User: What surface of this Devosia ATPase does my 63-residue minibinder cover?

Target: MNETSFTTAFTVDQSPEAAFAAITDPRAWWSGEFEGGTKKLGDVFSYRYQDFHYSKQVVTELVPNKRVAWQVVEGTLSFVEDKTEWVGTTIIFDIGLKDGKTEVVFTHEGIAPSVECYDTCSDAWTSLIQGSLKQLIQSGKTELIELAAPAV

Starting binder: ETLEEKLRRLMRERRRLLRERRRLEREGVSEKSKEYGKVQYKIWATEYKMHFTAQSIHLEANQ

Folding the sequences together gives this model.
Amino acid sequence: MNETSFTTAFTVDQSPEAAFAAITDPRAWWSGEFEGGTKKLGDVFSYRYQDFHYSKQVVTELVPNKRVAWQVVEGTLSFVEDKTEWVGTTIIFDIGLKDGKTEVVFTHEGIAPSVECYDTCSDAWTSLIQGSLKQLIQSGKTELIELAAPAV
Amino acid sequence: ETLEEKLRRLMRERRRLLRERRRLEREGVSEKSKEYGKVQYKIWATEYKMHFTAQSIHLEANQ
Repeated sequence: MNETSFTTAFTVDQSPEAAFAAITDPRAWWSGEFEGGTKKLGDVFSYRYQDFHYSKQVVTELVPNKRVAWQVVEGTLSFVEDKTEWVGTTIIFDIGLKDGKTEVVFTHEGIAPSVECYDTCSDAWTSLIQGSLKQLIQSGKTELIELAAPAV
Repeated sequence: ETLEEKLRRLMRERRRLLRERRRLEREGVSEKSKEYGKVQYKIWATEYKMHFTAQSIHLEANQ
């Protein structure tokens, strides 16, 4: 059957330029540790959240105020058997207009219901995109929390 | 489901999984076995989701 890669969308009153600026600054909304640049075509950056998640992305598309795409080139997730299932997937932000407002559509192409991490990753993405990213666009900032390391 | 209800549900699930892990330990199941590993993966997935749920609760409280 058709199975769709994870996607979620929102609208805001702010401009496509504000959305694009926030999207290209993931250290402001994607809680974790970052290394590398995120704002230029061909930039390579890594994301780490404790021992749970490591991934490295390449900025493969950067169309001002319209589209940002990152190809995942390295990664491990602690909570799945196939540790590298993010590798080769693509993270995509499309910016457009809907009913006179800016619309952001987030897609993680390659993360679909049959992928082991889907439930966990889609839950996390929903919180990040609908919460942290949206708030960053709307107010110019978002506060990120750090959760303690897993207790025994 | 509210965010607070979700966090409480995830906390209950984590407690259930920790009890299951302890049961396996009492039965002598190796920490390197697939059975133990699957429970451990579920614990980590639950903790990961708890983090982002807590982040969302924090964002709502600051609105």

Reply: Mainly through its second helix, it covers an aromatic patch formed by target Tyr49, Phe52, His53 and Phe79, a helix carrying Thr120 and Asp123, and the C-terminal loop. All structures and binding outcomes here come from computation, not measurement.

User: Binder Tyr48 to Leu: good idea or bad idea for binding?

Reply: Neither, really; predicted binding holds steady, and Tyr48 stays. At this second-helix position, leucine loses the hydrogen bond to target His53 and contact with Ala124. It still meets target Tyr49, Phe52, Phe79 and Thr120, which may suffice.

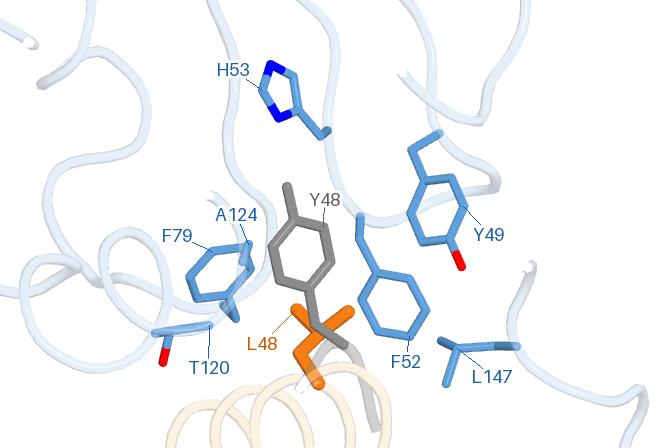
Tyr48 to Leu, with the old side chain gray, the new one orange, and target residues including Tyr49, His53 and Phe79 blue. The close-ups each come from a single predicted structure, whose polar contacts are dashed; some don't hold up in repeat predictions, and the text doesn't count them.

User: Could binder Tyr41 to Arg weaken the interaction?

Reply: Unlikely; it is predicted to strengthen it greatly, so Arg41 enters the working design. This second-helix residue still lies against target Phe79, Val80 and Glu81 but loses its hydrogen bond to Lys83. Positive charge near Glu81 may help, although no salt bridge appears.

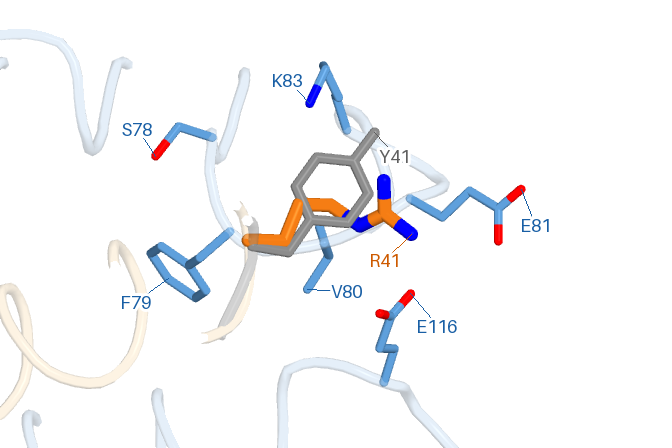
Tyr41 to Arg beside target Phe79, Val80, Glu81 and Lys83.

User: Where does binder Ala45 to Leu land relative to the working design?

Reply: Far below it in predicted binding. Alanine nestles against target Phe79 and Thr120, whereas leucine yields no reliable bound arrangement. There is probably too little room.

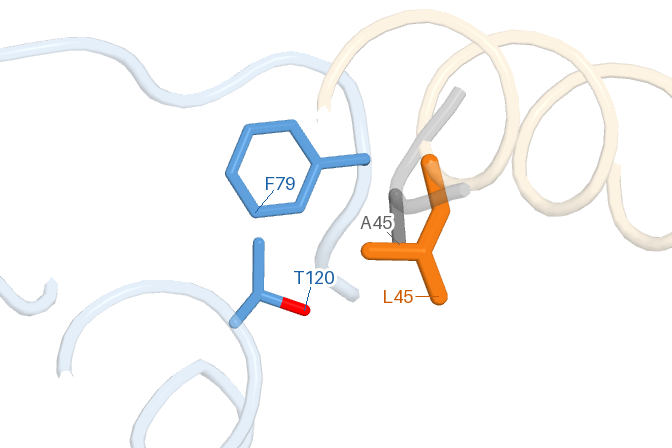
Ala45 to Leu with target Phe79 and Thr120.

User: Does binder Lys49 to Asp push affinity up or down?

Reply: Sharply down, the prediction says. Lysine rests on target Thr120 and Asp123. Aspartate gives up that packing and brings negative charge near Asp123, probably repelling it.

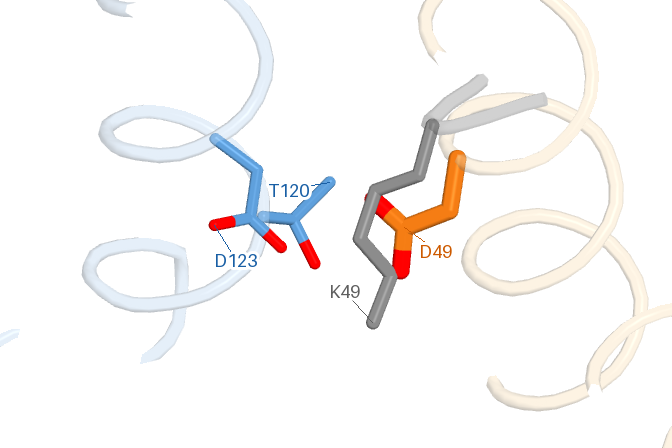
Lys49 to Asp beside target Thr120 and Asp123.

User: Is binder Ala45 to Phe expected to increase affinity?

Reply: No; a large decrease is expected. Alanine's fit against target Phe79 and Thr120 again gives way to an uncertain placement of the binder, suggesting the ring is too bulky.

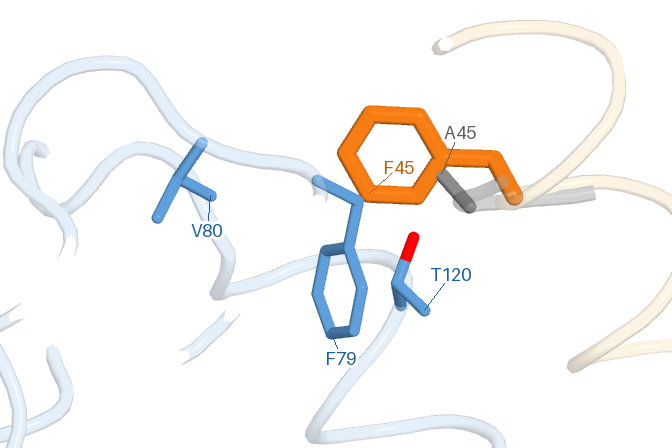
Ala45 to Phe with target Phe79, Val80 and Thr120.

User: With Arg14 to Leu, does the binder hold on more tightly than the working design?

Reply: No, less tightly, as modelled. Arg14, on the first helix, only grazes target Pro150, Ala151 and Val152. Leucine makes no lasting contact, perhaps because it is shorter.

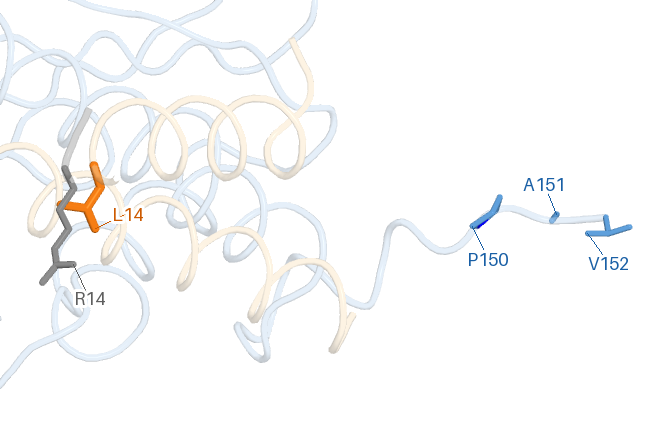
Arg14 to Leu with target Pro150, Ala151 and Val152.

User: Binder Arg14 to Ile: good idea or bad?

Reply: Bad idea; predicted binding drops. Isoleucine also loses the light touch on the target's tail, so a compact aliphatic side chain may lack the reach.

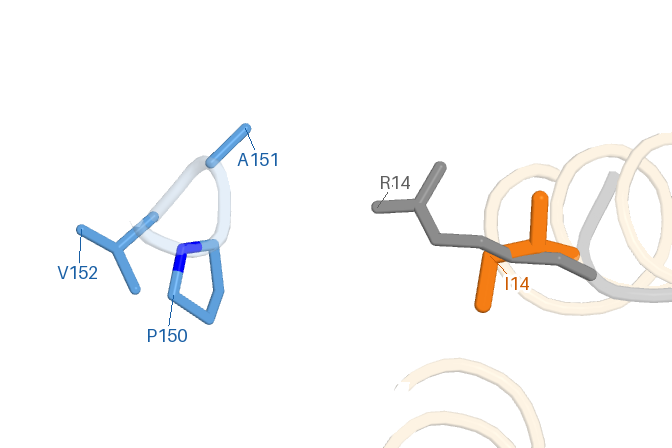
Arg14 to Ile with target Pro150, Ala151 and Val152.

User: Could binder Lys49 to Arg weaken the interaction?

Reply: Unlikely; stronger binding is predicted, and Arg49 is carried forward. It keeps the packing against target Thr120 and Asp123 and adds a salt bridge to Asp123. Its broad guanidinium group probably meets that carboxylate more easily.

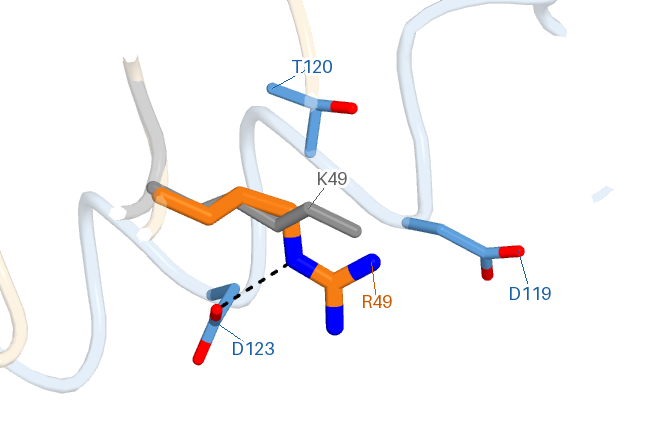
Lys49 to Arg beside target Asp119, Thr120 and Asp123.

User: Where does binder Gln55 to Arg land?

Reply: Below the working design in predicted affinity. Glutamine hydrogen-bonds to the backbone of target Glu143 and Ile145 and lies against Leu144 and Ile145. Arginine touches target Ser31 instead, while binder His58 and Leu59 lose packing. The longer side chain may unsettle this end of the helix.

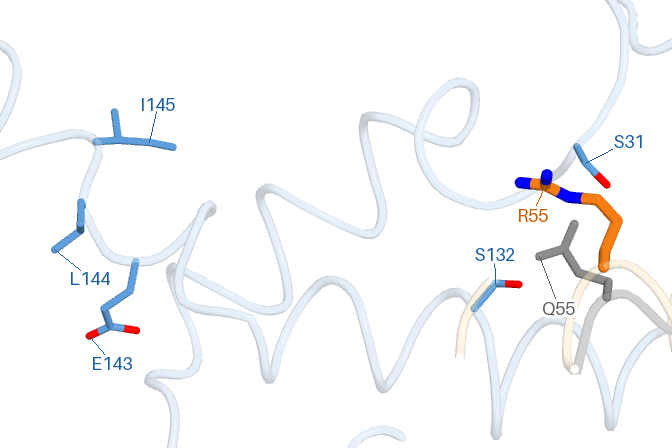
Gln55 to Arg with target Ser31, Glu143, Leu144 and Ile145.

User: In your opinion, does binder Arg41 to Leu move affinity up or down?

Reply: Neither direction, by the prediction, so Arg41 stays. Leucine covers the same target residues, Phe79, Val80 and Glu81. That suggests positive charge is dispensable here, and that aliphatic packing may suit this loop better than tyrosine's ring.

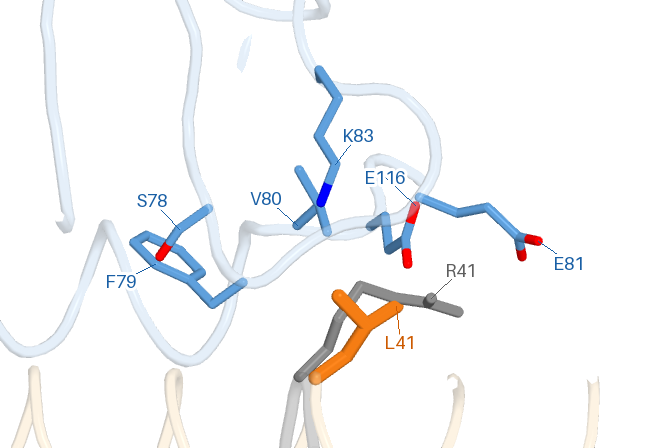
Arg41 to Leu beside target Phe79, Val80 and Glu81.

User: Is binder Phe52 to Leu expected to increase affinity?

Reply: No; a steep fall is expected. The ring reaches target Ala124 and Leu128, while leucine meets target Tyr49 instead. Binder Trp44, Tyr48 and Gln55 also lose contacts, and a new salt bridge from binder Arg41 to target Glu81 does not compensate. The ring probably fills a hydrophobic hollow that leucine cannot.

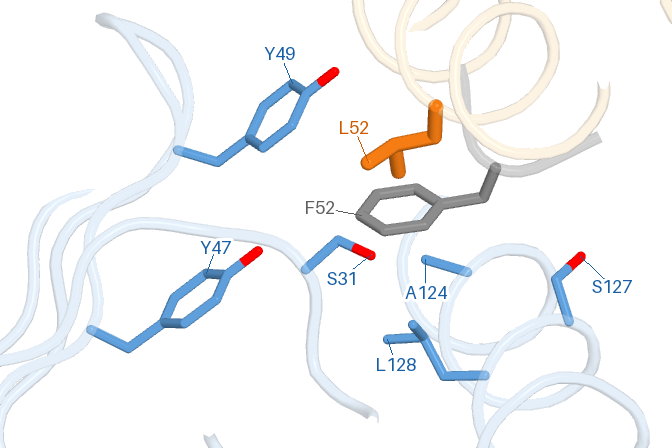
Binder Phe52 to Leu with target Tyr49, Ala124 and Leu128.

User: Does the binder with Arg14 to Tyr bind more tightly than the working design?

Reply: No, about as tightly in the prediction, so Arg14 remains. A glancing contact with target Ala151 becomes packing against Pro150, while binder Gln55 trades its bonds to the target backbone for one to Ser132. Tyrosine may supply the reach that leucine and isoleucine lack.

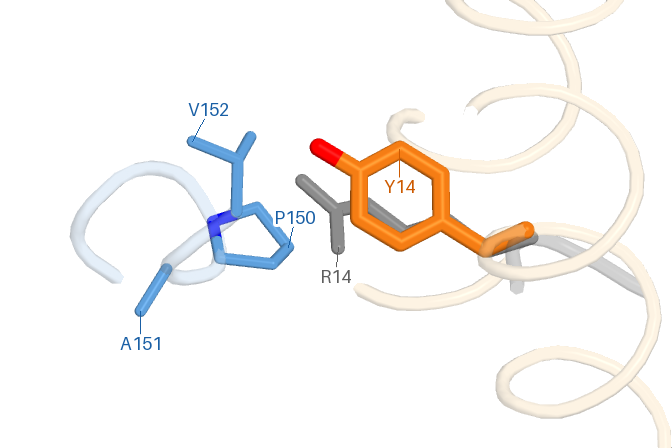
Arg14 to Tyr with target Pro150, Ala151 and Val152.

User: Binder Arg49 to Gly: good idea or bad?

Reply: Bad idea; computed binding drops sharply. The packing against target Thr120 and Asp123 disappears along with the salt bridge. Glycine's flexibility may also destabilize the binder's helix.

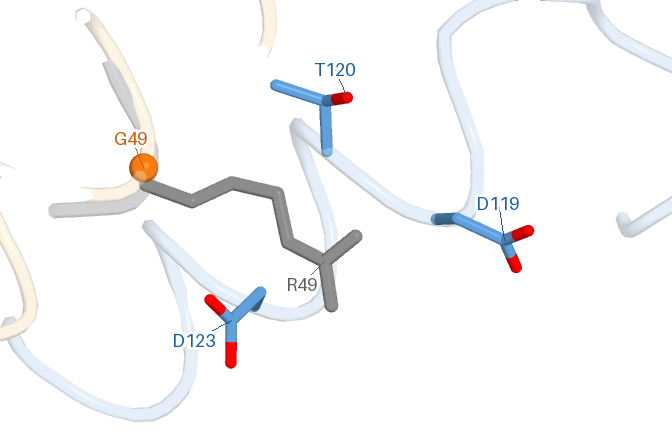
Arg49 to Gly with target Asp119, Thr120 and Asp123.

User: Could binder Ala45 to Met weaken the interaction?

Reply: Yes, it is predicted to weaken it greatly. Methionine keeps alanine's contacts with target Phe79 and Thr120, but binder Tyr48 loses target Ala124, and binder Gln55 loses target Glu143 and Leu144. Even flexible bulk seems to prop the helix away.

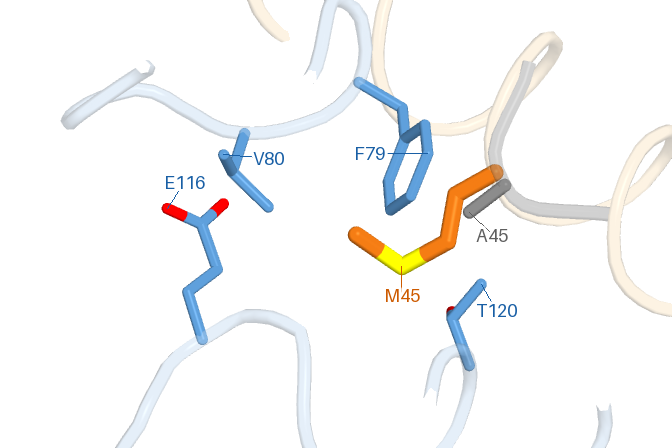
Ala45 to Met with target Phe79, Val80, Glu116 and Thr120.

User: Where does binder Arg49 to Glu land against the working design?

Reply: Far below it in modelled affinity. Glutamate touches and hydrogen-bonds to target Thr120, but replaces the salt bridge to Asp123 with a like charge. As in the aspartate trial, repulsion is the likely cost.

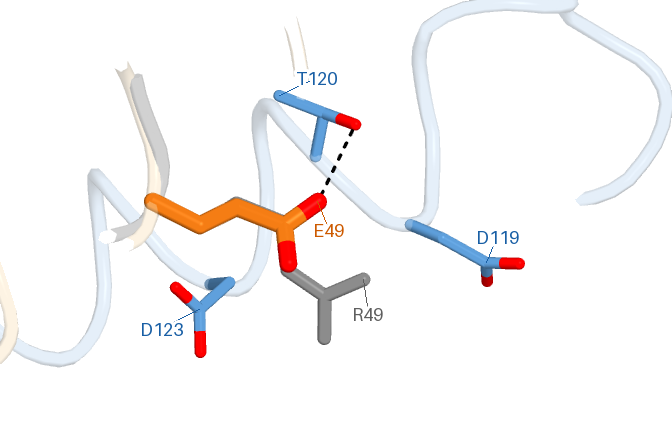
Arg49 to Glu beside target Asp119, Thr120 and Asp123.

User: Would you say binder Ser56 to His pushes affinity up or down?

Reply: Up, by the prediction, and His56 joins the working design. Serine only brushes target Ser127, whereas histidine hydrogen-bonds to it and rests against both Ser127 and Gly131. Binder Met50 also gains target Pro150. These gains apparently outweigh binder Gln55 losing its bonds to the target backbone.

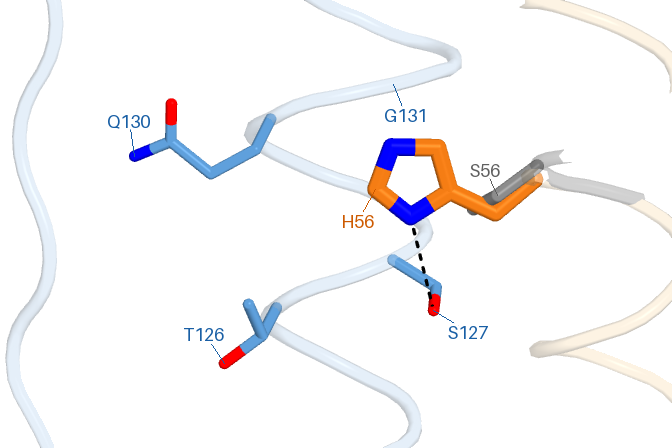
Ser56 to His beside target Ser127, Gln130 and Gly131.

User: Is binder His56 to Arg expected to increase affinity?

Reply: No; little change is expected, so His56 stays. Arginine still leans on target Ser127, without the hydrogen bond or the Gly131 contact. Reaching that helix may matter more than the particular bond.

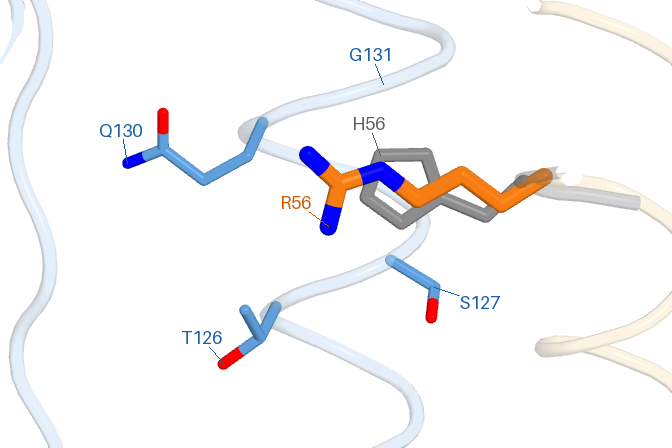
His56 to Arg beside target Ser127, Gln130 and Gly131.

User: Which design is best overall?

Reply: The one with three substitutions: Tyr41 to Arg, Lys49 to Arg and Ser56 to His. Its predicted binding is far better than the starting design's, and its interface is modelled with confidence.

Final binder: ETLEEKLRRLMRERRRLLRERRRLEREGVSEKSKEYGKVQRKIWATEYRMHFTAQHIHLEANQ

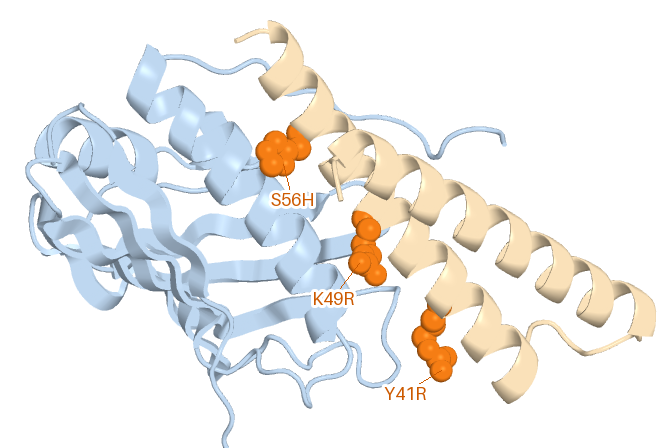
The final complex, with the target pale blue, the binder pale orange, and the substituted Arg41, Arg49 and His56 side chains as orange spheres.

User: What does this target want from a binder?

Reply: The predictions favor a helix that lays Trp44 and Tyr48 on the target's aromatic patch, with leucine tolerated at 48. They favor a small alanine at binder position 45 against target Phe79 and Thr120, arginine at 49 opposite target Asp123, and phenylalanine at 52 against target Ala124 and Leu128.

The binder's edges allow more choice: arginine or leucine at 41, histidine or arginine at 56, and a long arginine or tyrosine at 14. The predictions argue against bulk at 45, acids or glycine at 49, leucine at 52, arginine in place of Gln55, and leucine or isoleucine at 14.